# Nanobody variants against a Bradyrhizobium DUF2489 domain-containing protein

The target was a DUF2489 domain-containing protein from Bradyrhizobium.

Target sequence: MSWNQSEVIAARQIIIGTAKGILSGSVSPVEGARAIARSSFKARLEDDPDILPFVGIASETESLPLGRERAHWQAQALADLQGKIDKSQAWALTVASTHCQSLVTRSGCLMRWPDG

Starting nanobody, numbered sequentially along the chain: DVQLVESGGGLVQPGGSLRLSCAASGFTPDIHQMSWFRQAPGKEREFIGAIIVILDLAIYADSEKGRFTISRDNSKNTLYLQMNSLRPEDTAVYYCAADSDAGSSFFTYHFYWGQGTLVTVSS

Here is the predicted structure of the unmutated complex.
């Protein structure tokens, strides 16, 4: 059994689950895009037209302090950025929404790893 | 050294429950996700589910029907798999996997496997 096949399938499951989270509102669009982009190469989907927009979102928003990175910023700087962060999340959702839906629709096909 | 150690496997009757653990060590500074897989005799390894650490989000394979729950103890870097209503078809070696950021690249990570723990569901 090739462990590489297991890693590819796991990466694809993670991409699909994150896309569902973005659509349901349980996952922030920018943080979700970062997670999808991180998994895209292992999933062997780095050139997929439904994945490339998430790479683009991650790239366009990479300077925004989200998650643990916020602890390294002064409170006023975070407050000054919050408007930009909110706009970026809204923009990311508009870009991501159609592609999240496509990935979820394609999930059965994506989980059929090639015969080997 | 990076290490994943599964435990909690054993023999259980159909309808029973088991809780598997996976203790992670040597992952410094961060684990990004931890996963459960299984491999039944004569079958391909199959994904059960994962936790994406930074999102605190559990993901389950579409084939999973809600009998299994994945959770993580943040303070111990320990992943759990709670298995309920076990059936003979659940007999398999259960594997833990994890990835961590080993480089500075957004797209770089290492994927690590445990040695597995055997679960046998039989009368």
């Amino acid at each position: 059994m090739s462990w590489n096949q297991s890693e590819v399938i796991a990466a694809r499951q993670i991409i699909i689950g994150t896309a569902k989270g973005i659509l349901s509102g349980s996952v922030s669009p920018v943080e979700g895009a970062r997670a999808i982009a991180r998994s895209s190469f292992k999933a062997r989907l780095e050139d997929d037209p439904d994945i490339l927009p998430f790479v683009g979102i991650a790239s366009e928003t990479e300077s925004l302090p989200l998650g643990r990175e916020r602890a390294h910023w002064q409170a006023q700087a975070l407050a000054d950025l919050q408007g930009k962060i909110d706009k970026s999340q809204a923009w990311a959702l508009t870009v991501a929404s159609t592609h999240c839906q496509s990935l979820v629709t394609r999930s059965g096909c994506l989980m059929r790893w090639p015969d080997g | 050294d990076v290490q994943l150690v599964e435990s909690g496997g054993g023999l259980v009757q159909p309808g029973g429950s088991l809780r598997l653990s996976c203790a992670a060590s040597g992952f410094t500074p961060d684990i990004h996700q931890m996963s459960w897989f299984r491999q039944a005799p004569g079958k391909e390894r199959e994904f059960i589910g994962a936790i994406i650490v930074i999102l605190d989000l559990a993901i389950y394979a579409d084939s999973e029907k809600g009998r299994f729950t994945i959770s993580r103890d943040n303070s111990k870097n320990t992943l759990y798999l709670q298995m309920n209503s076990l059936r003979p078809e659940d007999t398999a070696v259960y594997y833990c996997a994890a990835d961590s950021d080993a480089g500075s690249s957004f797209f770089t990570y290492h994927f690590y496997w445990g040695q597995g723990t055997l679960v046998t569901v039989s009368s």

All structures and outcomes here were computed, and none was measured experimentally.

## CDR1 and CDR3 near target R38

The first variant combined H32T and Q33M in CDR1, where H32 rested against target R38 and Q33 against target I14. The complex was predicted to be looser than with the starting design, which remained the baseline. M33 still met I14, but T32 had no lasting target contact, and the binder shifted. Losing the R38 contact may have mattered, though the mutations were not separated.

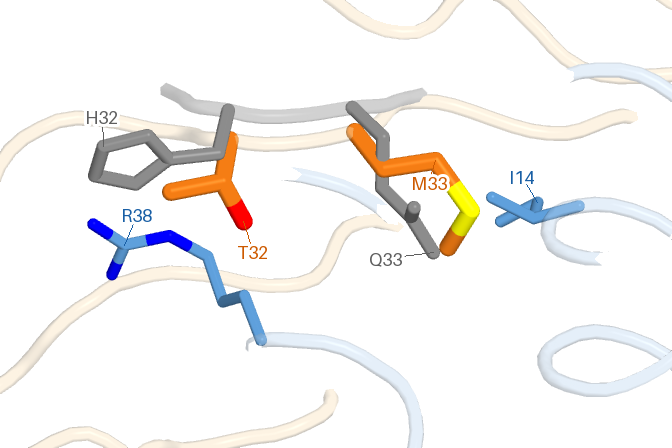
Q33M and H32T near target I14 and R38, with old side chains in gray, new ones in orange and target residues in blue. Each close-up shows one of several predicted models, with close polar atoms joined by dashes; a bond that most other predictions lack is treated as absent in the text.

Next came P29G in CDR1 with F106W in CDR3. P29 had no persistent contact, and F106 only grazed target R38. In a word, the prediction was better, and this variant became the baseline. G29 stayed off the target, while W106 made a backbone hydrogen bond to R38. Either that bond or a more flexible CDR1 could have helped.

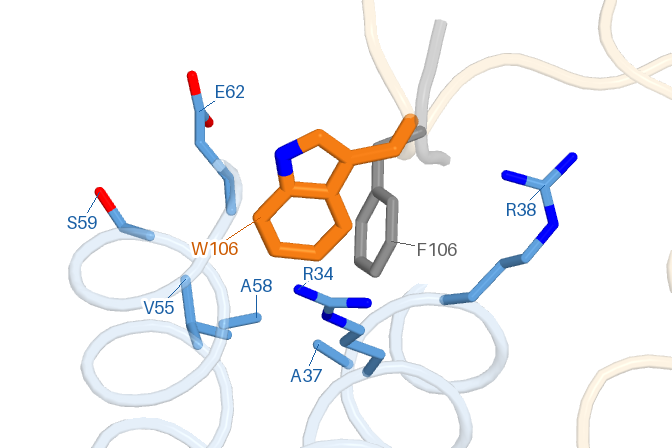
F106W with target R34, A37, R38, V55, A58, S59 and E62.

## CDR2 and CDR3 along the target helices

I52Y and D99N changed a CDR2 residue lying against target I14 and a CDR3 residue just reaching target K42. If tested, this variant would be expected to finish far behind the baseline, so neither mutation was kept. The binder could not be placed reliably, leaving its new contacts unknown. Tyrosine may have been too bulky beside I14, but the lost charge at binder position 99 could also have contributed.

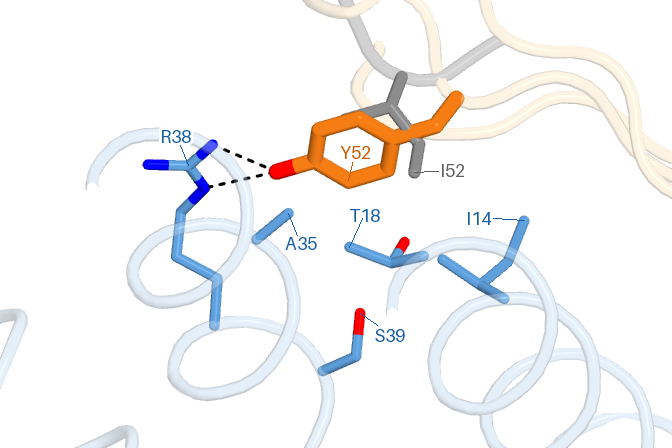
I52Y with target I14, T18, A35, R38 and S39.

W106D replaced the tryptophan that made the backbone hydrogen bond to target R38. For this variant, predicted binding deteriorated, and the baseline stood. D106 held no stable contact, so a negative charge did not produce a salt bridge with the arginine. An aromatic residue may have supported this loop's shape better than a small, charged one.

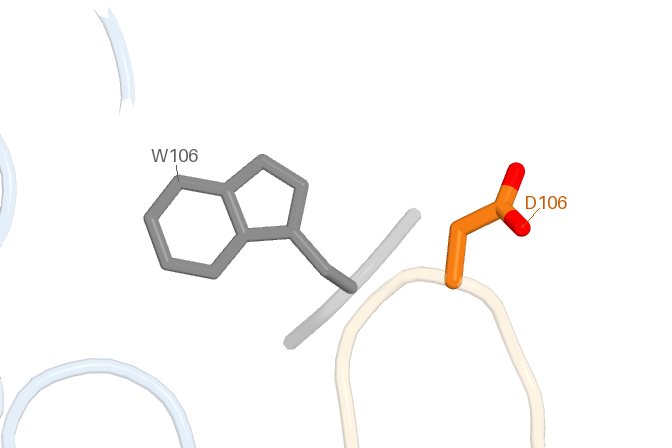
W106D, with the old binder overlaid on the new pose and no target residue near enough to draw.

I59Y altered a CDR2 residue that sat against target I14 and G17. Grafting it onto the baseline greatly loosened the modelled grip, and it was dropped. No dependable binding arrangement emerged. Because glycine has no side chain, I59 probably lay close to the helix backbone, where a tyrosine ring would be hard to fit.

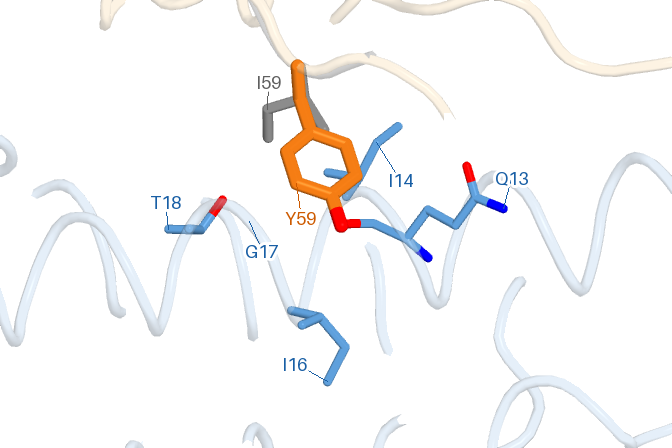
I59Y overlaid on the earlier design's pose, with target Q13, I14, I16, G17 and T18.

H32V was paired with F111R. H32 had leaned on target R38 and hydrogen-bonded to it, while F111 in CDR3 lay against target E7 and K42. The modelled complex was about as tight as the baseline, which was retained. V32 kept the R38 packing without the hydrogen bond, R111 formed a salt bridge with E7, and binder Y109 gained contact with R38. Gains and losses may have cancelled.

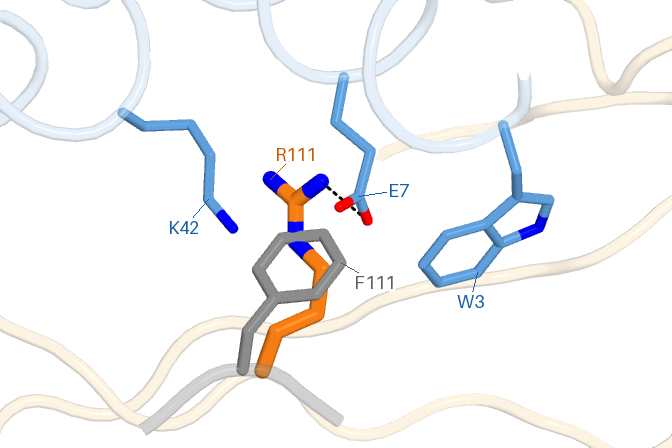
F111R with target W3, E7 and K42.

The next variant combined V53G in CDR2 with W106F, a return to the starting residue. V53 had skimmed target R68, and W106 had made the backbone hydrogen bond to target R38. The one-word prediction was better, and both mutations entered the baseline.

Neither new residue touched the target consistently. However, binder I54 now settled against target E31 and R34, while binder A50 lost its packing on target I14. Glycine may have let CDR2 bend and bring I54 into place, although its effect was not isolated. The hydrogen bond at binder position 106 appeared dispensable in this setting.

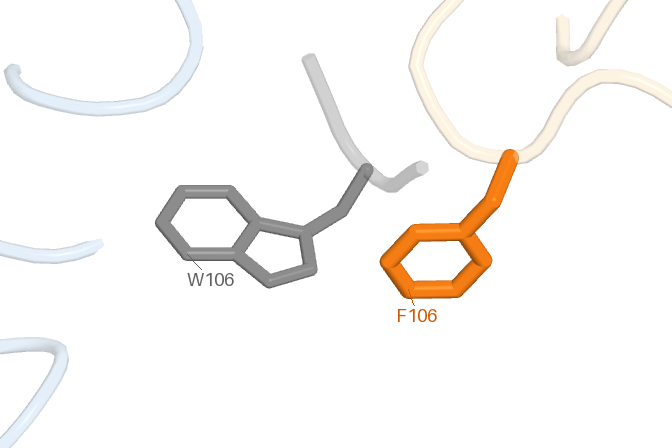
W106F, with the old binder superimposed on the new pose and no target residue within drawing distance.

## Around target E7 and R68

F111R was then made alone, replacing a ring that rested on target E7. In a test, it would be expected to trail the baseline by a wide margin, and it was not adopted. This time R111 only brushed E7, although binder A50 regained contact with target I14. Arginine apparently gave up the ring's packing without the salt bridge seen earlier. Both the baseline and binder position 32 differed between the two variants, so the cause of the contrast stayed uncertain.

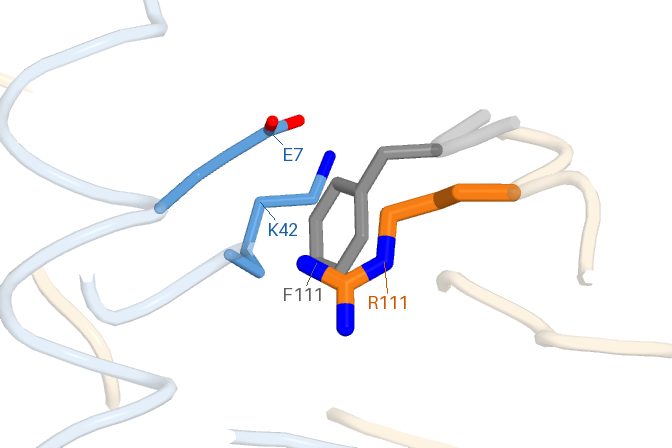
F111R beside target E7 and K42.

D56L changed a CDR2 aspartate in marginal contact with target R68. Binding was predicted to deteriorate, so D56 stayed. L56 found no regular partner on the target. The mutation may have removed a weak attraction to the arginine while leaving a hydrophobic side chain exposed.

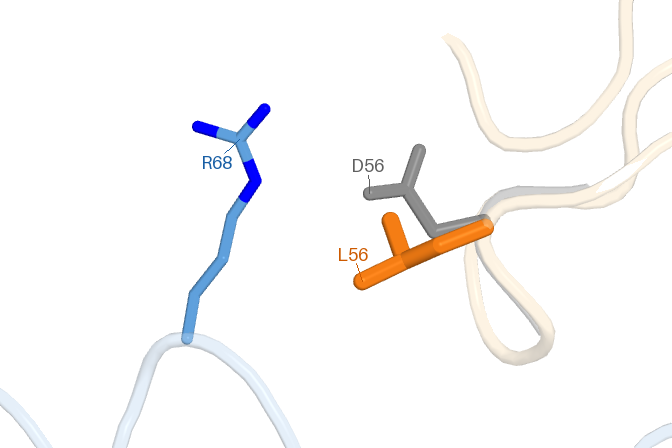
D56L with target R68.

F111L put a leucine where the phenylalanine met target E7. Adding it to the baseline left the computed grip essentially unchanged, and F111 was kept. L111 also lay against E7. Together with the arginine variants, this suggested that nonpolar packing, probably along the glutamate's carbon chain, was more dependable here than charge pairing and did not require a ring.

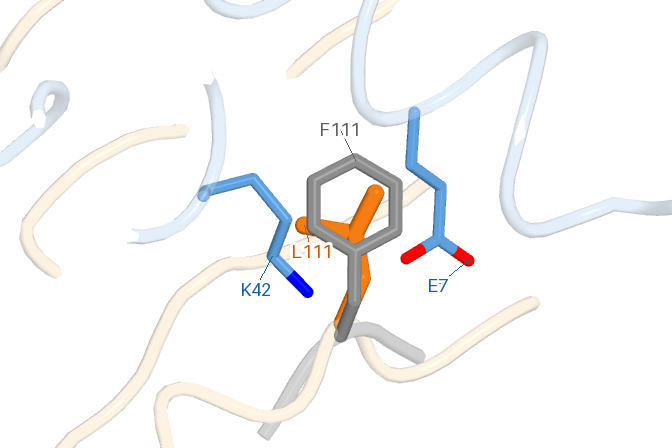
F111L with target E7 and K42.

## The target loop at S26 and V27

L55W and L57N were made together in CDR2. L55 had nestled among target V27, E31 and A35, while L57 lightly touched target S26 and V27. The complex was predicted to be much looser than the baseline, and the pair was discarded.

W55 kept V27 and E31 but lost A35, and N57 remained peripheral. The binder moved, separating its I52 from target I14 and its I54 from target R34. Tryptophan was plausibly too large for the leucine's site, though a contribution from L57N could not be excluded.

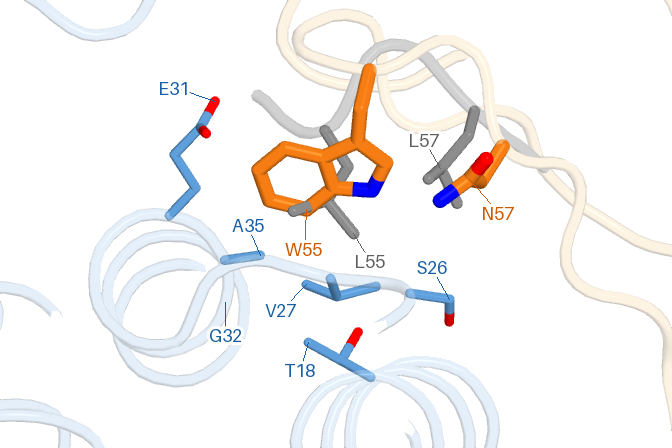
L55W and L57N with target T18, S26, V27, E31, G32 and A35.

L57S came with Y109D. L57 had been at the fringe of target S26 and V27, and Y109 in CDR3 had rested on target R38. Put briefly, the prediction was far worse, and the baseline held.

S57 hydrogen-bonded to the backbone of S26, while D109 only grazed target K42. The binder repositioned, its I54 trading target E31 and R34 for G67 and its L55 losing target A35. The new hydrogen bond seemingly could not offset the disturbed packing, whichever mutation caused it.

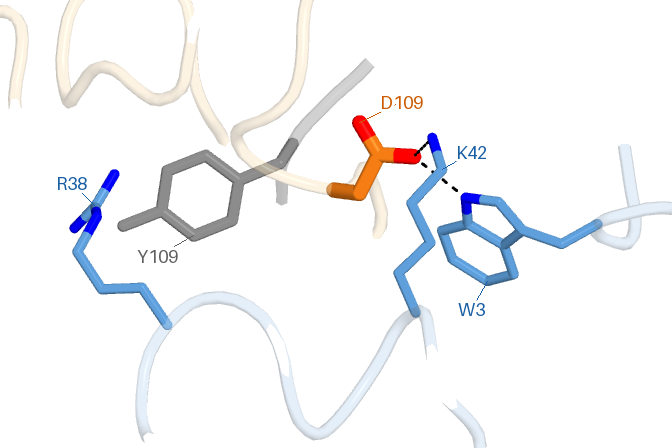
Y109D with target W3, R38 and K42.

## The patch at target A10 and I14, and the CDR2 edge

Q33F replaced a CDR1 glutamine that by now scarcely reached target I14. If tested, it would be expected to come out ahead, and it became the baseline. F33 lay against both target A10 and I14. Binder H32 gained packing on target A35 and a hydrogen bond to target S39, and binder R45 hydrogen-bonded to the backbone of target M1.

In exchange, binder F47 lost target I14, binder I54 lost target E31, and binder W113 lost its hydrogen bond to target E7. The ring probably covered this nonpolar helix face better than glutamine had. Methionine had earlier reached only I14, though in a different background that included H32T.

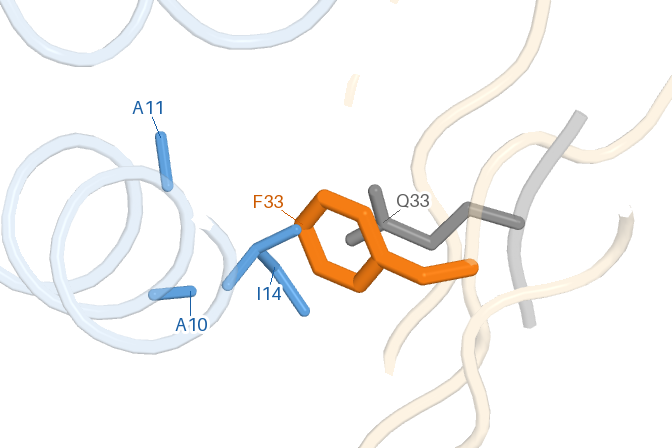
Q33F with target A10, A11 and I14.

D56E lengthened an aspartate that had no sustained target contact in this baseline. Predicted binding persisted about unchanged, and the mutation was not carried forward. E56 also stayed clear of the target, while binder W113 packed against target E7 and hydrogen-bonded to it, with no evident net benefit. Set beside D56L, this suggested that charge or polarity mattered more here than length.

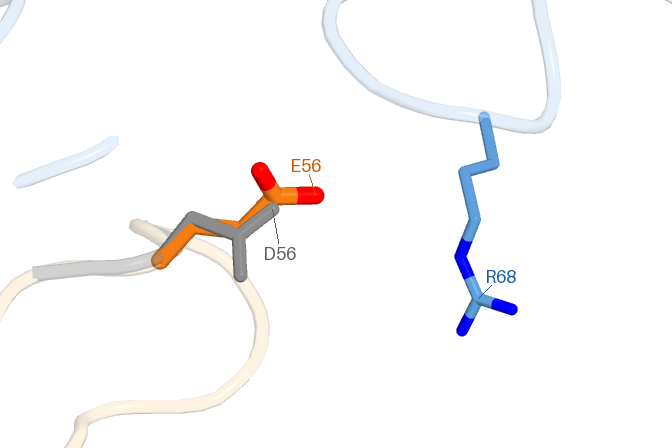
D56E with target R68.

A50I enlarged a CDR2 alanine that only just touched target I14. Grafted onto the baseline, it sharply loosened the predicted grip and was rejected. I50 pressed against I14, and binder W113 recovered its hydrogen bond to target E7. However, binder F33 lost target A10, and binder H32 lost target A35 and S39. The branched side chain probably made its own contact at the cost of crowding CDR1.

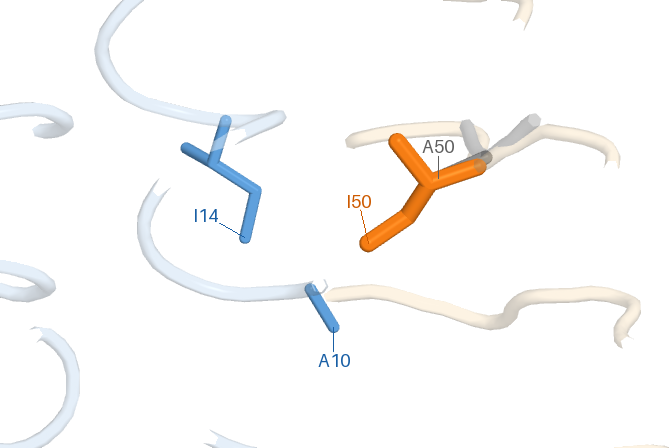
A50I with target A10 and I14.

A50I was also combined with D56W, replacing the alanine near target I14 and the aspartate that lacked a stable partner. The modelled complex was far looser than the baseline, which stayed in place. I50 again met I14, and W56 made no lasting contact.

Salt bridges appeared from binder D30 to target R68 and from binder D99 to target R38, along with the hydrogen bond from binder W113 to target E7. Yet the same H32 and F33 contacts vanished from CDR1 as with A50I alone, pointing to isoleucine as the likely main liability.

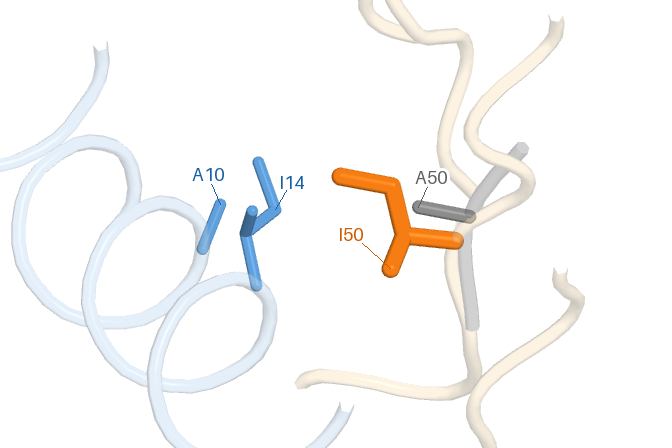
A50I in the variant also bearing D56W, with target A10 and I14.

## The interface as a whole

The best design carried P29G, Q33F and V53G, with position 106 back at phenylalanine. It was predicted to bind far better than the start, and its interface was modelled with confidence.

Final sequence: DVQLVESGGGLVQPGGSLRLSCAASGFTGDIHFMSWFRQAPGKEREFIGAIIGILDLAIYADSEKGRFTISRDNSKNTLYLQMNSLRPEDTAVYYCAADSDAGSSFFTYHFYWGQGTLVTVSS

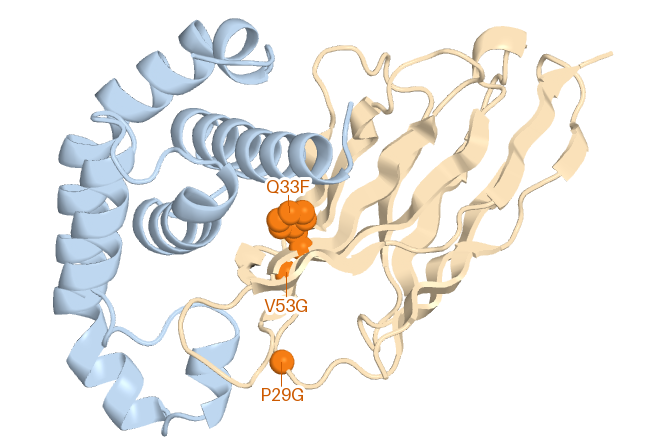
The whole final complex, with the target in pale blue, the binder in pale orange and side chains that differ from the start as orange spheres.

The predictions favored closely fitted hydrophobic coverage of the target helix from S6 to G17, supplied by binder F33, F37, F47, I52 and I59. Binder I54 and L55 extended that coverage across target V27, E31, R34 and A35. Phenylalanine or leucine suited binder position 111 beside target E7, and the framework aromatics Y95 and W113 lay against target W3.

Polar contacts surrounded this core. Binder H32 hydrogen-bonded to target S39, and binder E44 and R45 held the target's N-terminus. Binder D62 and D101 formed salt bridges with target K20 and R38, respectively, although these charged binder positions were never varied.

The models preferred an aromatic residue at binder position 33, a small one at 50 and an acidic one at 56. Glycines at 29 and 53 were favored only as parts of paired changes. The predictions argued against extra bulk at 50 and 59, aspartate at 106 and reliance on arginine at 111. Less certainly, they also disfavored large rings at 52 and 55 and aspartate at 109. Overall, they favored preserving the fitted packing over adding hydrogen bonds or salt bridges at its expense.